# Point mutations at the interface of a minibinder and a HicB family antitoxin

The starting design was a helical minibinder of 83 residues, modelled with its first and third helices against a type II toxin-antitoxin system HicB family antitoxin from Planctomycetota. Every structure and binding outcome described here was computed, not measured.

Target sequence: MLAEAGRIASTYSYVVEPSEEAGGYFGRTLELPYVMGDGRTQEACIDSVREATICAIATMLERGESPPEGATSPRSEQVNIRLTAMERLRIDLEARRAGFRSVSDYIRTAALRGTD

Starting binder: DKEVLEKFKAFLEFLMDFAIRILENKDFSEEIEEELEDLLDQLQELYARIESMKDADDEEIKKARREILKLFRNFRQLLRKIR

On binder helix 1, F8, F11, F14 and F18 covered a largely nonpolar target surface formed by Y34, V35, M36, A52, C55 and A56. On helix 3, L69 lay across target strand residues F26, M36, G37 and D38, while F72 met target G37 and A52. Salt bridges ringed this patch, joining binder D17 to target R63, and binder R21, R65, R73, R76 and R83 to acidic target residues. All mutations below were made in the binder.

## 1. L69V and R76H

The mutant carrying L69V and R76H was predicted to bind far worse than the starting design. No reliable complex emerged. Valine probably could not span the target strands as leucine had, and histidine, short and mostly neutral, was a poor substitute for an arginine paired with target E51. Either could have been responsible.

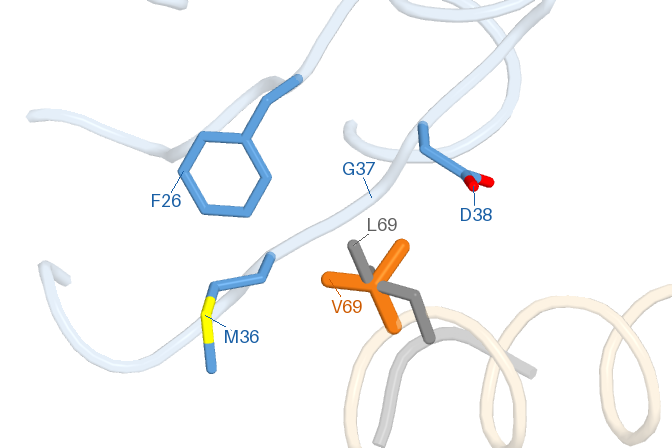
L69V near target F26, M36, G37 and D38, with the old side chain gray, the new one orange and target residues blue. Only one of the repeated predictions is pictured each time, with dashes for its possible hydrogen bonds; the description keeps to bonds found in a majority of the models.

## 2. K7H, F8Y and F72L

Together, K7H, F8Y and F72L left the score about level, and the starting design was kept. H7 still touched target P33 and Y34, and Y8 still covered target M36. L72 only grazed the target, and binder R65 lost its salt bridge, suggesting that neither this bridge nor the original F72 packing was essential.

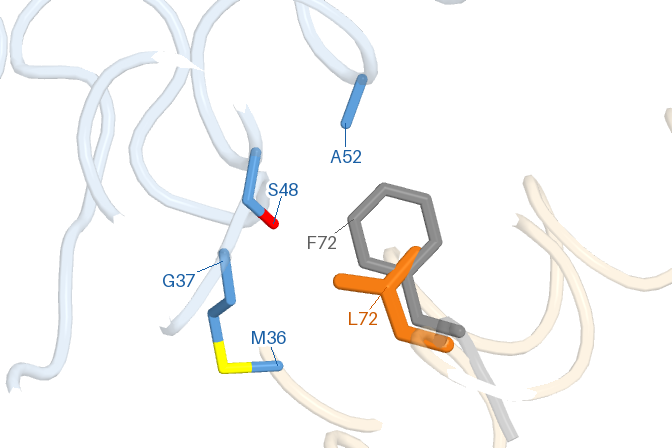
F72L beside target M36, G37, S48 and A52.

## 3. R66H, I68Q and R76N

With R66H, I68Q and R76N, the modelled interface deteriorated sharply. The binder could not be placed with confidence. R66 had rested on target E21 and I68 had been peripheral, so the likeliest cause was asparagine's inability to replace the R76 salt bridge to target E51.

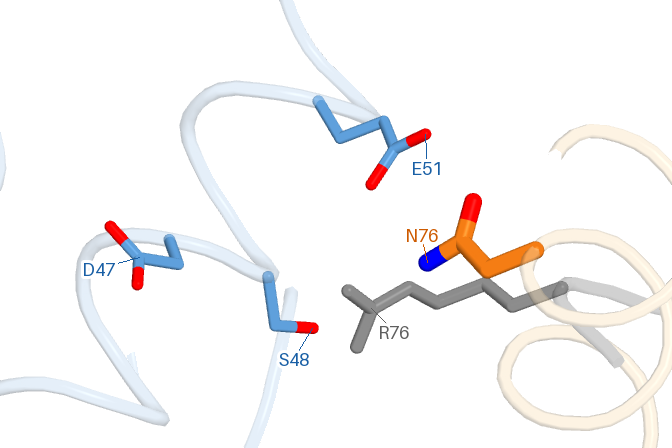
R76N with target D47, S48 and E51.

## 4. F18Y and F72Y

The calculation favored F18Y with F72Y, and this mutant became the best design so far. Y18 lay on target C55 as phenylalanine had. Y72 kept the packing on target G37 and A52, added target S48, and hydrogen-bonded to the backbone of S48 and A52, while binder R76 gave up its hydrogen bond to S48. A hydroxyl anchoring the ring to the target helix plausibly explained the gain, although the mutations were not separated.

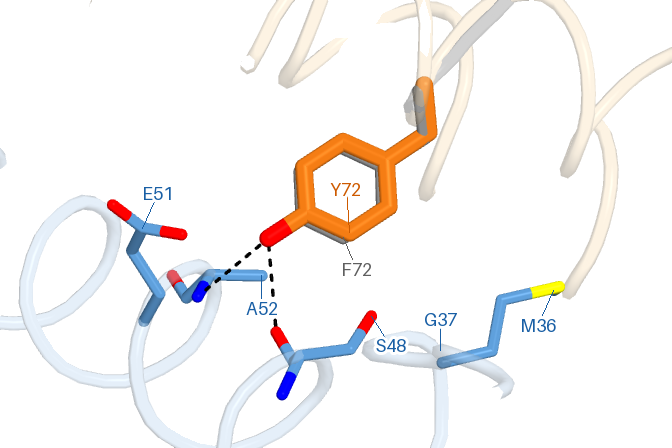
F72Y among target M36, G37, S48, E51 and A52.

## 5. R65W, I68R and R76V

Combining R65W, I68R and R76V gave a mutant far inferior by the score. Its binding mode was unresolved. Valine removed the charge facing target E51, tryptophan added bulk where R65 had met target F26, and R68 introduced a charge near nonpolar target M36. Any of these could have contributed.

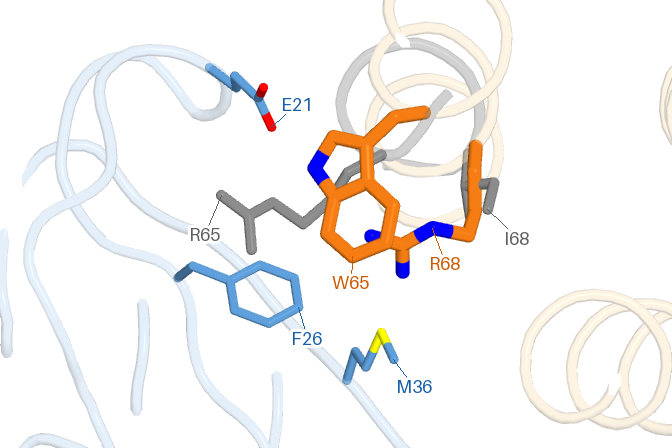
R65W and I68R alongside target E21, F26 and M36.

## 6. K7F, R21I and R65L

K7F, R21I and R65L made little difference to predicted binding and were not retained. F7 extended the packing to target R28, and L65 kept contact with target F26. I21 exchanged a hydrogen bond to target T59 for packing on target T59 and E62, removing a positive charge near target R63. Binder F11 lost touch with target A52, so gains and losses may have cancelled.

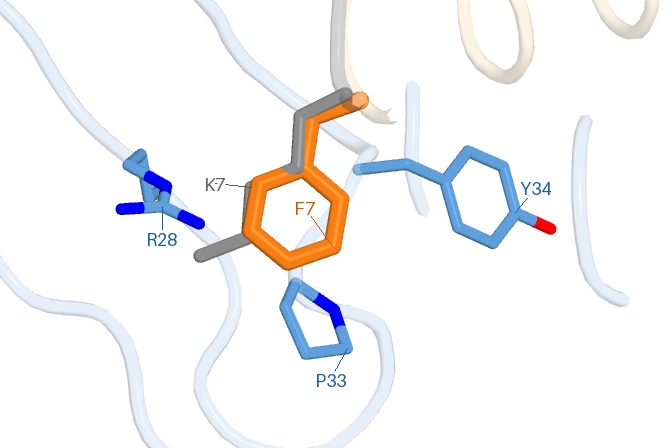
K7F next to target R28, P33 and Y34.

## 7. F8V, R73Y and R76H

The set F8V, R73Y and R76H was strongly disfavored by the calculation. No dependable pose was found. The arginines had formed salt bridges with target D38 and E51, and their replacement presumably left both acids poorly compensated. Valine also offered less surface to target M36.

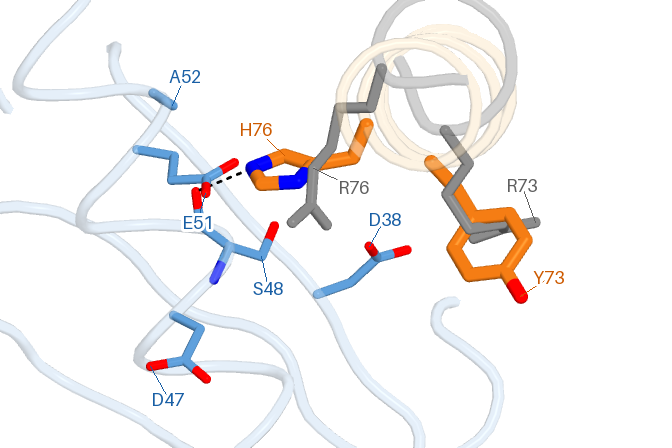
R76H and R73Y with target D38, D47, S48, E51 and A52.

## 8. F11V, Y72H and R80Y

Predicted binding was much worse after F11V, Y72H and R80Y. The placement of the binder became uncertain. F11 had filled the space among target Y34, V35, M36 and A52, which valine probably could not do, and histidine lacked the reach of the Y72 hydroxyl. R80 had made no consistent contact.

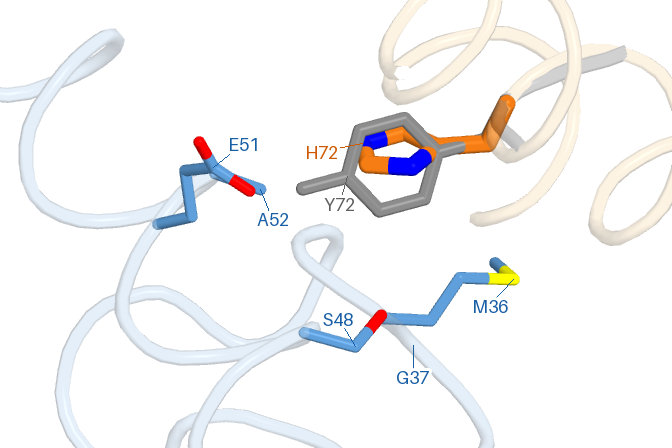
Y72H, superimposed on the earlier design's pose, with target M36, G37, S48, E51 and A52.

## 9. R66Y and R76L

The double mutant R66Y and R76L was inferior by the score. Y66 preserved packing on target E21. L76 still touched target E51, but lost the salt bridge and the contact with target S48. A new bridge from binder R65 to target E17 did not rescue it. Leucine apparently supplied some of arginine's packing, while the missing charge was probably costly.

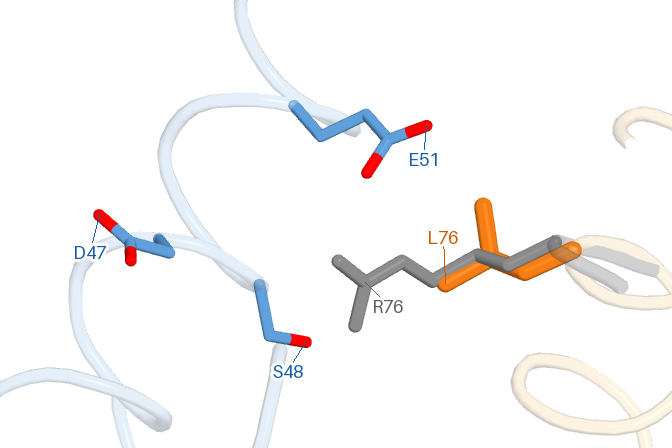
R76L facing target D47, S48 and E51.

## 10. R21Y, K62W and R65E

Introducing R21Y, K62W and R65E caused a large deterioration of the modelled interface. Y21 lost the hydrogen bond to target T59 and only brushed target E62. W62 kept contact with target E21, and E65 stayed on target F26 while gaining a salt bridge to target R28. These contacts did not explain so large a drop, though the loss of positive charge near acidic target E21 may have mattered.

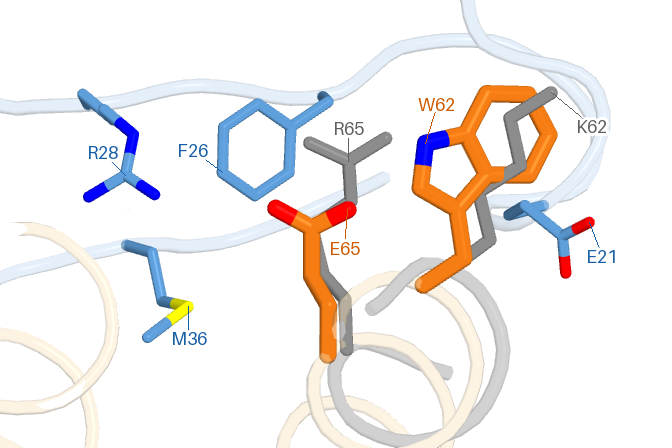
R65E and K62W near target E21, F26, R28 and M36.

## 11. R66E and L69A

R66E paired with L69A was predicted to bind much worse. No credible arrangement of the complex was obtained. Glutamate would be expected to repel target E21, and alanine to leave a gap over target F26, M36, G37 and D38.

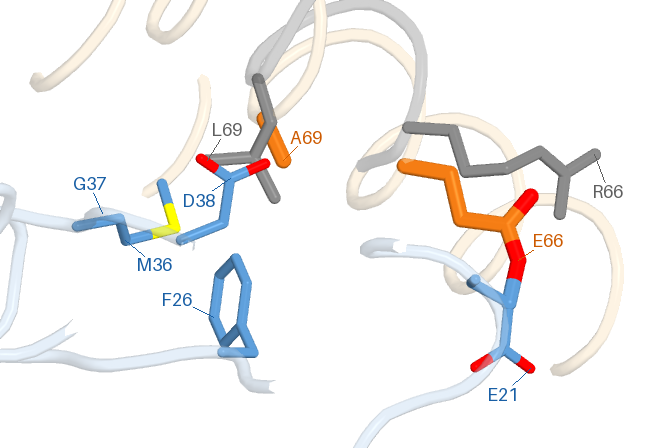
L69A and R66E with target E21, F26, M36, G37 and D38.

## 12. F14M

The single mutation F14M improved the modelled interface and was carried forward alongside Y18 and Y72. Methionine retained packing on target C55 and A56 but lost that on target Y34. The gain therefore did not come from additional partners; a slimmer, flexible side chain may simply have fitted the target helix more closely.

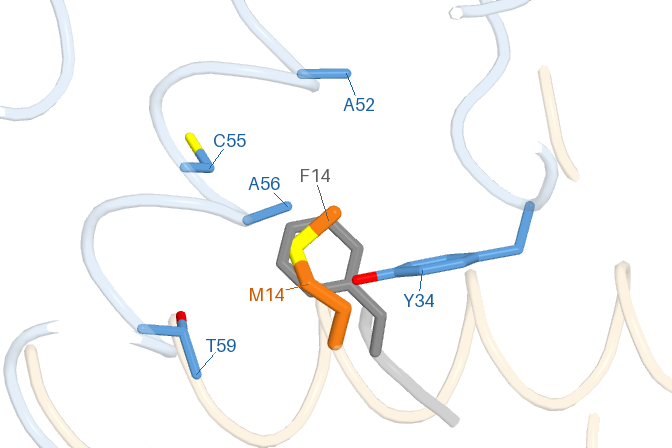
F14M against target Y34, A52, C55, A56 and T59.

## 13. K7Q and Y18F

K7Q with Y18F scored about the same as the best design so far, which was kept. Q7 traded packing on target P33 for a hydrogen bond to target R28, and F18 touched target L2 as well as C55. The Y18 hydroxyl appeared dispensable, pointing to Y72 as the likelier source of the gain in mutant 4.

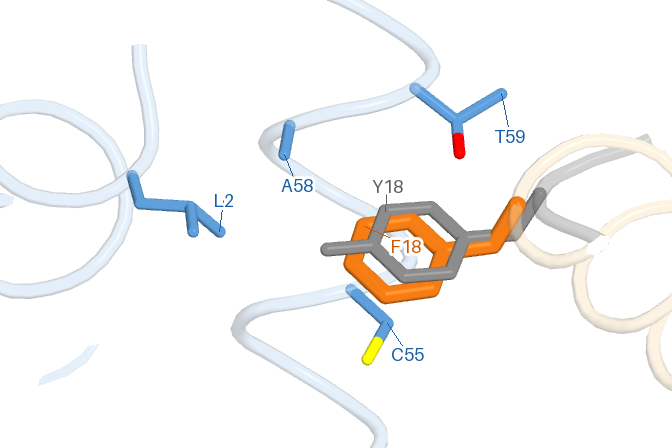
Y18F near target L2, C55, A58 and T59.

## 14. K7I and Y72S

The calculation disfavored K7I combined with Y72S. I7 kept contact with target Y34 but not P33. S72 no longer engaged the target consistently, losing both the packing and the backbone hydrogen bonds at target S48 and A52. Since position 7 had tolerated varied residues, the likelier problem was that serine held its hydroxyl too far away.

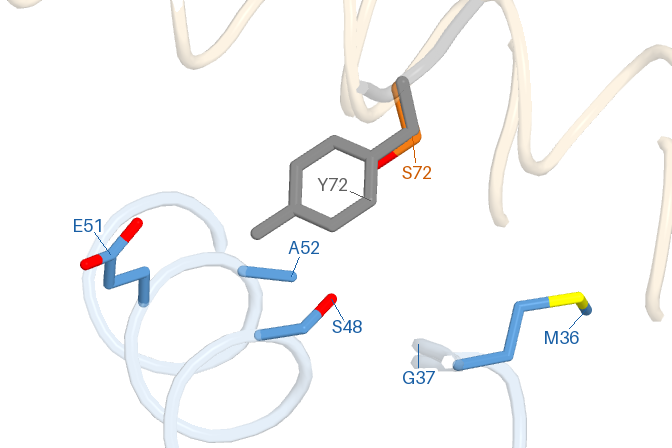
Y72S opposite target M36, G37, S48, E51 and A52.

## 15. K7Q

On its own, K7Q was neutral by the score and was not adopted. Glutamine again hydrogen-bonded to target R28 and packed on target Y34, an exchange for the P33 contact that brought no evident benefit. By comparison, Y18F in mutant 13 had also been roughly neutral.

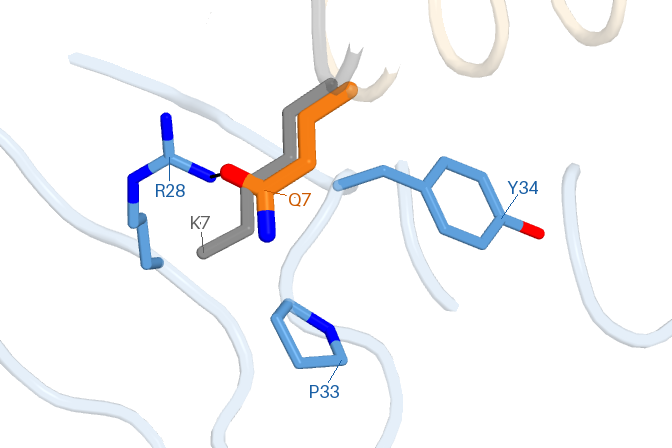
K7Q beside target R28, P33 and Y34.

## 16. R21I, N25K and R65L

The triple mutant R21I, N25K and R65L was superior by the score and became the best design so far. I21 replaced a salt bridge to target E62 with packing on target T59 and E62. L65 gave up the bridge to target E21 but stayed on target F26, and K25 made no lasting contact. Elsewhere, binder M14, D17 and L69 gained packing on target Y34, R63 and A22, respectively.

Closer nonpolar packing may have outweighed the exposed salt bridges. However, R21I and R65L had brought no gain in mutant 6, with K7F and before F14M, so no individual mutation could be credited.

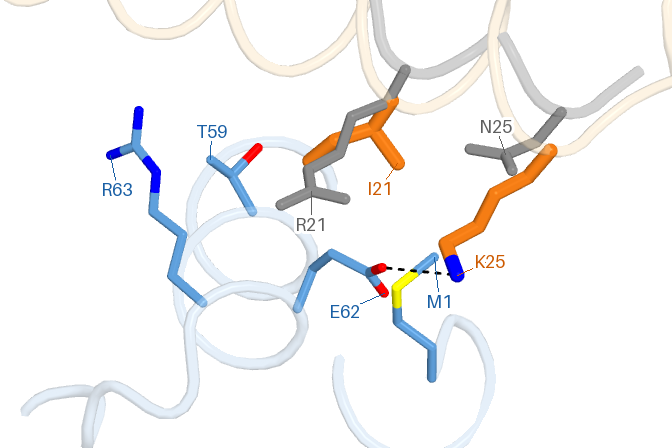
R21I and N25K with target M1, T59, E62 and R63.

## 17. M14Y

M14Y alone was predicted to bind far worse. Tyrosine kept target A56 but shifted from target Y34 and C55 to V35 and M60. Binder K7 and F11 also lost packing on the target loop, at P33 and Y34. With methionine preferred over phenylalanine and tyrosine poorly tolerated, this site seemed too tight for a longer, rigid ring with a polar tip.

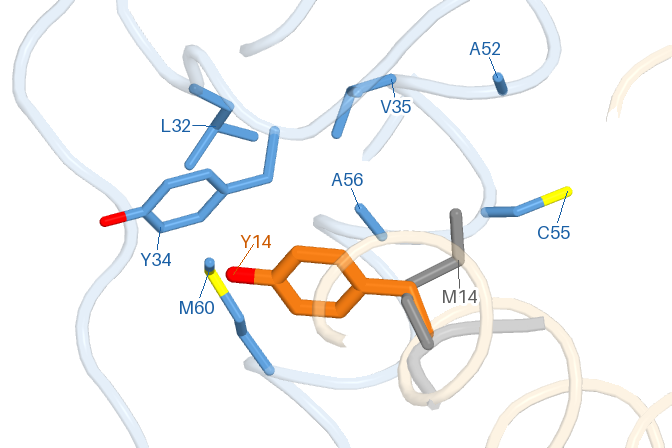
M14Y among target L32, Y34, V35, A52, C55, A56 and M60.

## 18. Y18F and E35Q

The modelled interface was about as good with Y18F and E35Q as without them, and neither was kept. F18 again reached target L2 and C55, and binder K62 gained a salt bridge to target E21. Position 35, on helix 2, had no regular target partner before or after.

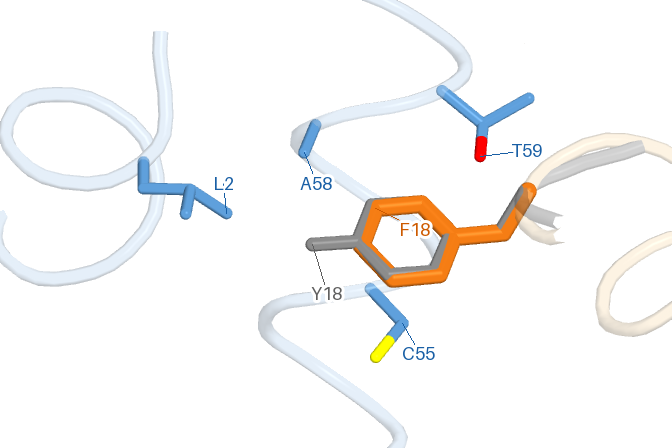
Y18F alongside target L2, C55, A58 and T59.

## 19. L69A and Y72E

L69A together with Y72E proved far inferior by the score. The calculation yielded no trustworthy complex. Alanine removed most of the side chain covering the target strands, while glutamate replaced the anchored ring with a negative charge near target E51. Both probably weakened the centre of helix 3's interface.

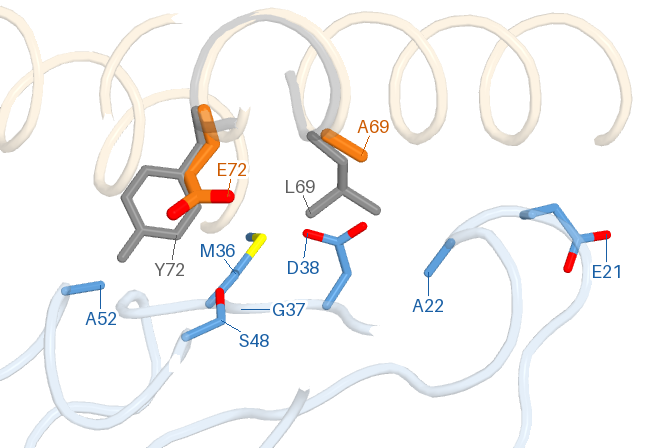
Y72E and L69A with target E21, A22, M36, G37, D38, S48 and A52.

## Final design

Mutant 16 was the best overall, carrying F14M, F18Y, R21I, N25K, R65L and F72Y. It was predicted to bind far better than the starting design, with a confidently modelled interface.

Final binder: DKEVLEKFKAFLEMLMDYAIIILEKKDFSEEIEEELEDLLDQLQELYARIESMKDADDEEIKKALREILKLYRNFRQLLRKIR

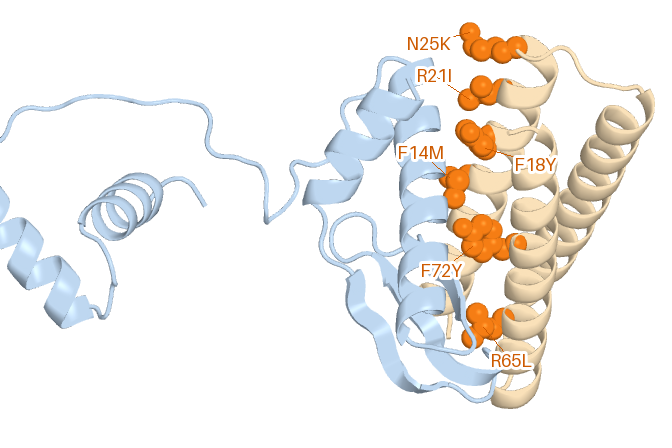
The final complex, with the target pale blue, the binder pale orange and side chains that differ from the start as orange spheres.

## What the predictions favor

The predictions favored a nonpolar core with binder F11 over target Y34 to M36, L69 across the target strands, and flexible methionine at position 14 against target C55 and A56. Tyrosine suited position 72, where it could both pack and hydrogen-bond to the backbone of target S48 and A52. Beside this core, they favored keeping R76 opposite target E51 and, on thinner evidence, R73 opposite target D38.

The edges were more permissive. Binder position 18 accepted phenylalanine or tyrosine, position 7 tolerated varied side chains, and isoleucine at 21 and leucine at 65 could replace arginines.

Tyrosine at position 14 was the clearest single choice to avoid. Predicted binding also fell whenever R76 was replaced, F11 or L69 was shortened, Y72 became a smaller polar residue, or glutamate was introduced at 65 or 66, although these were only tested in combination with other mutations.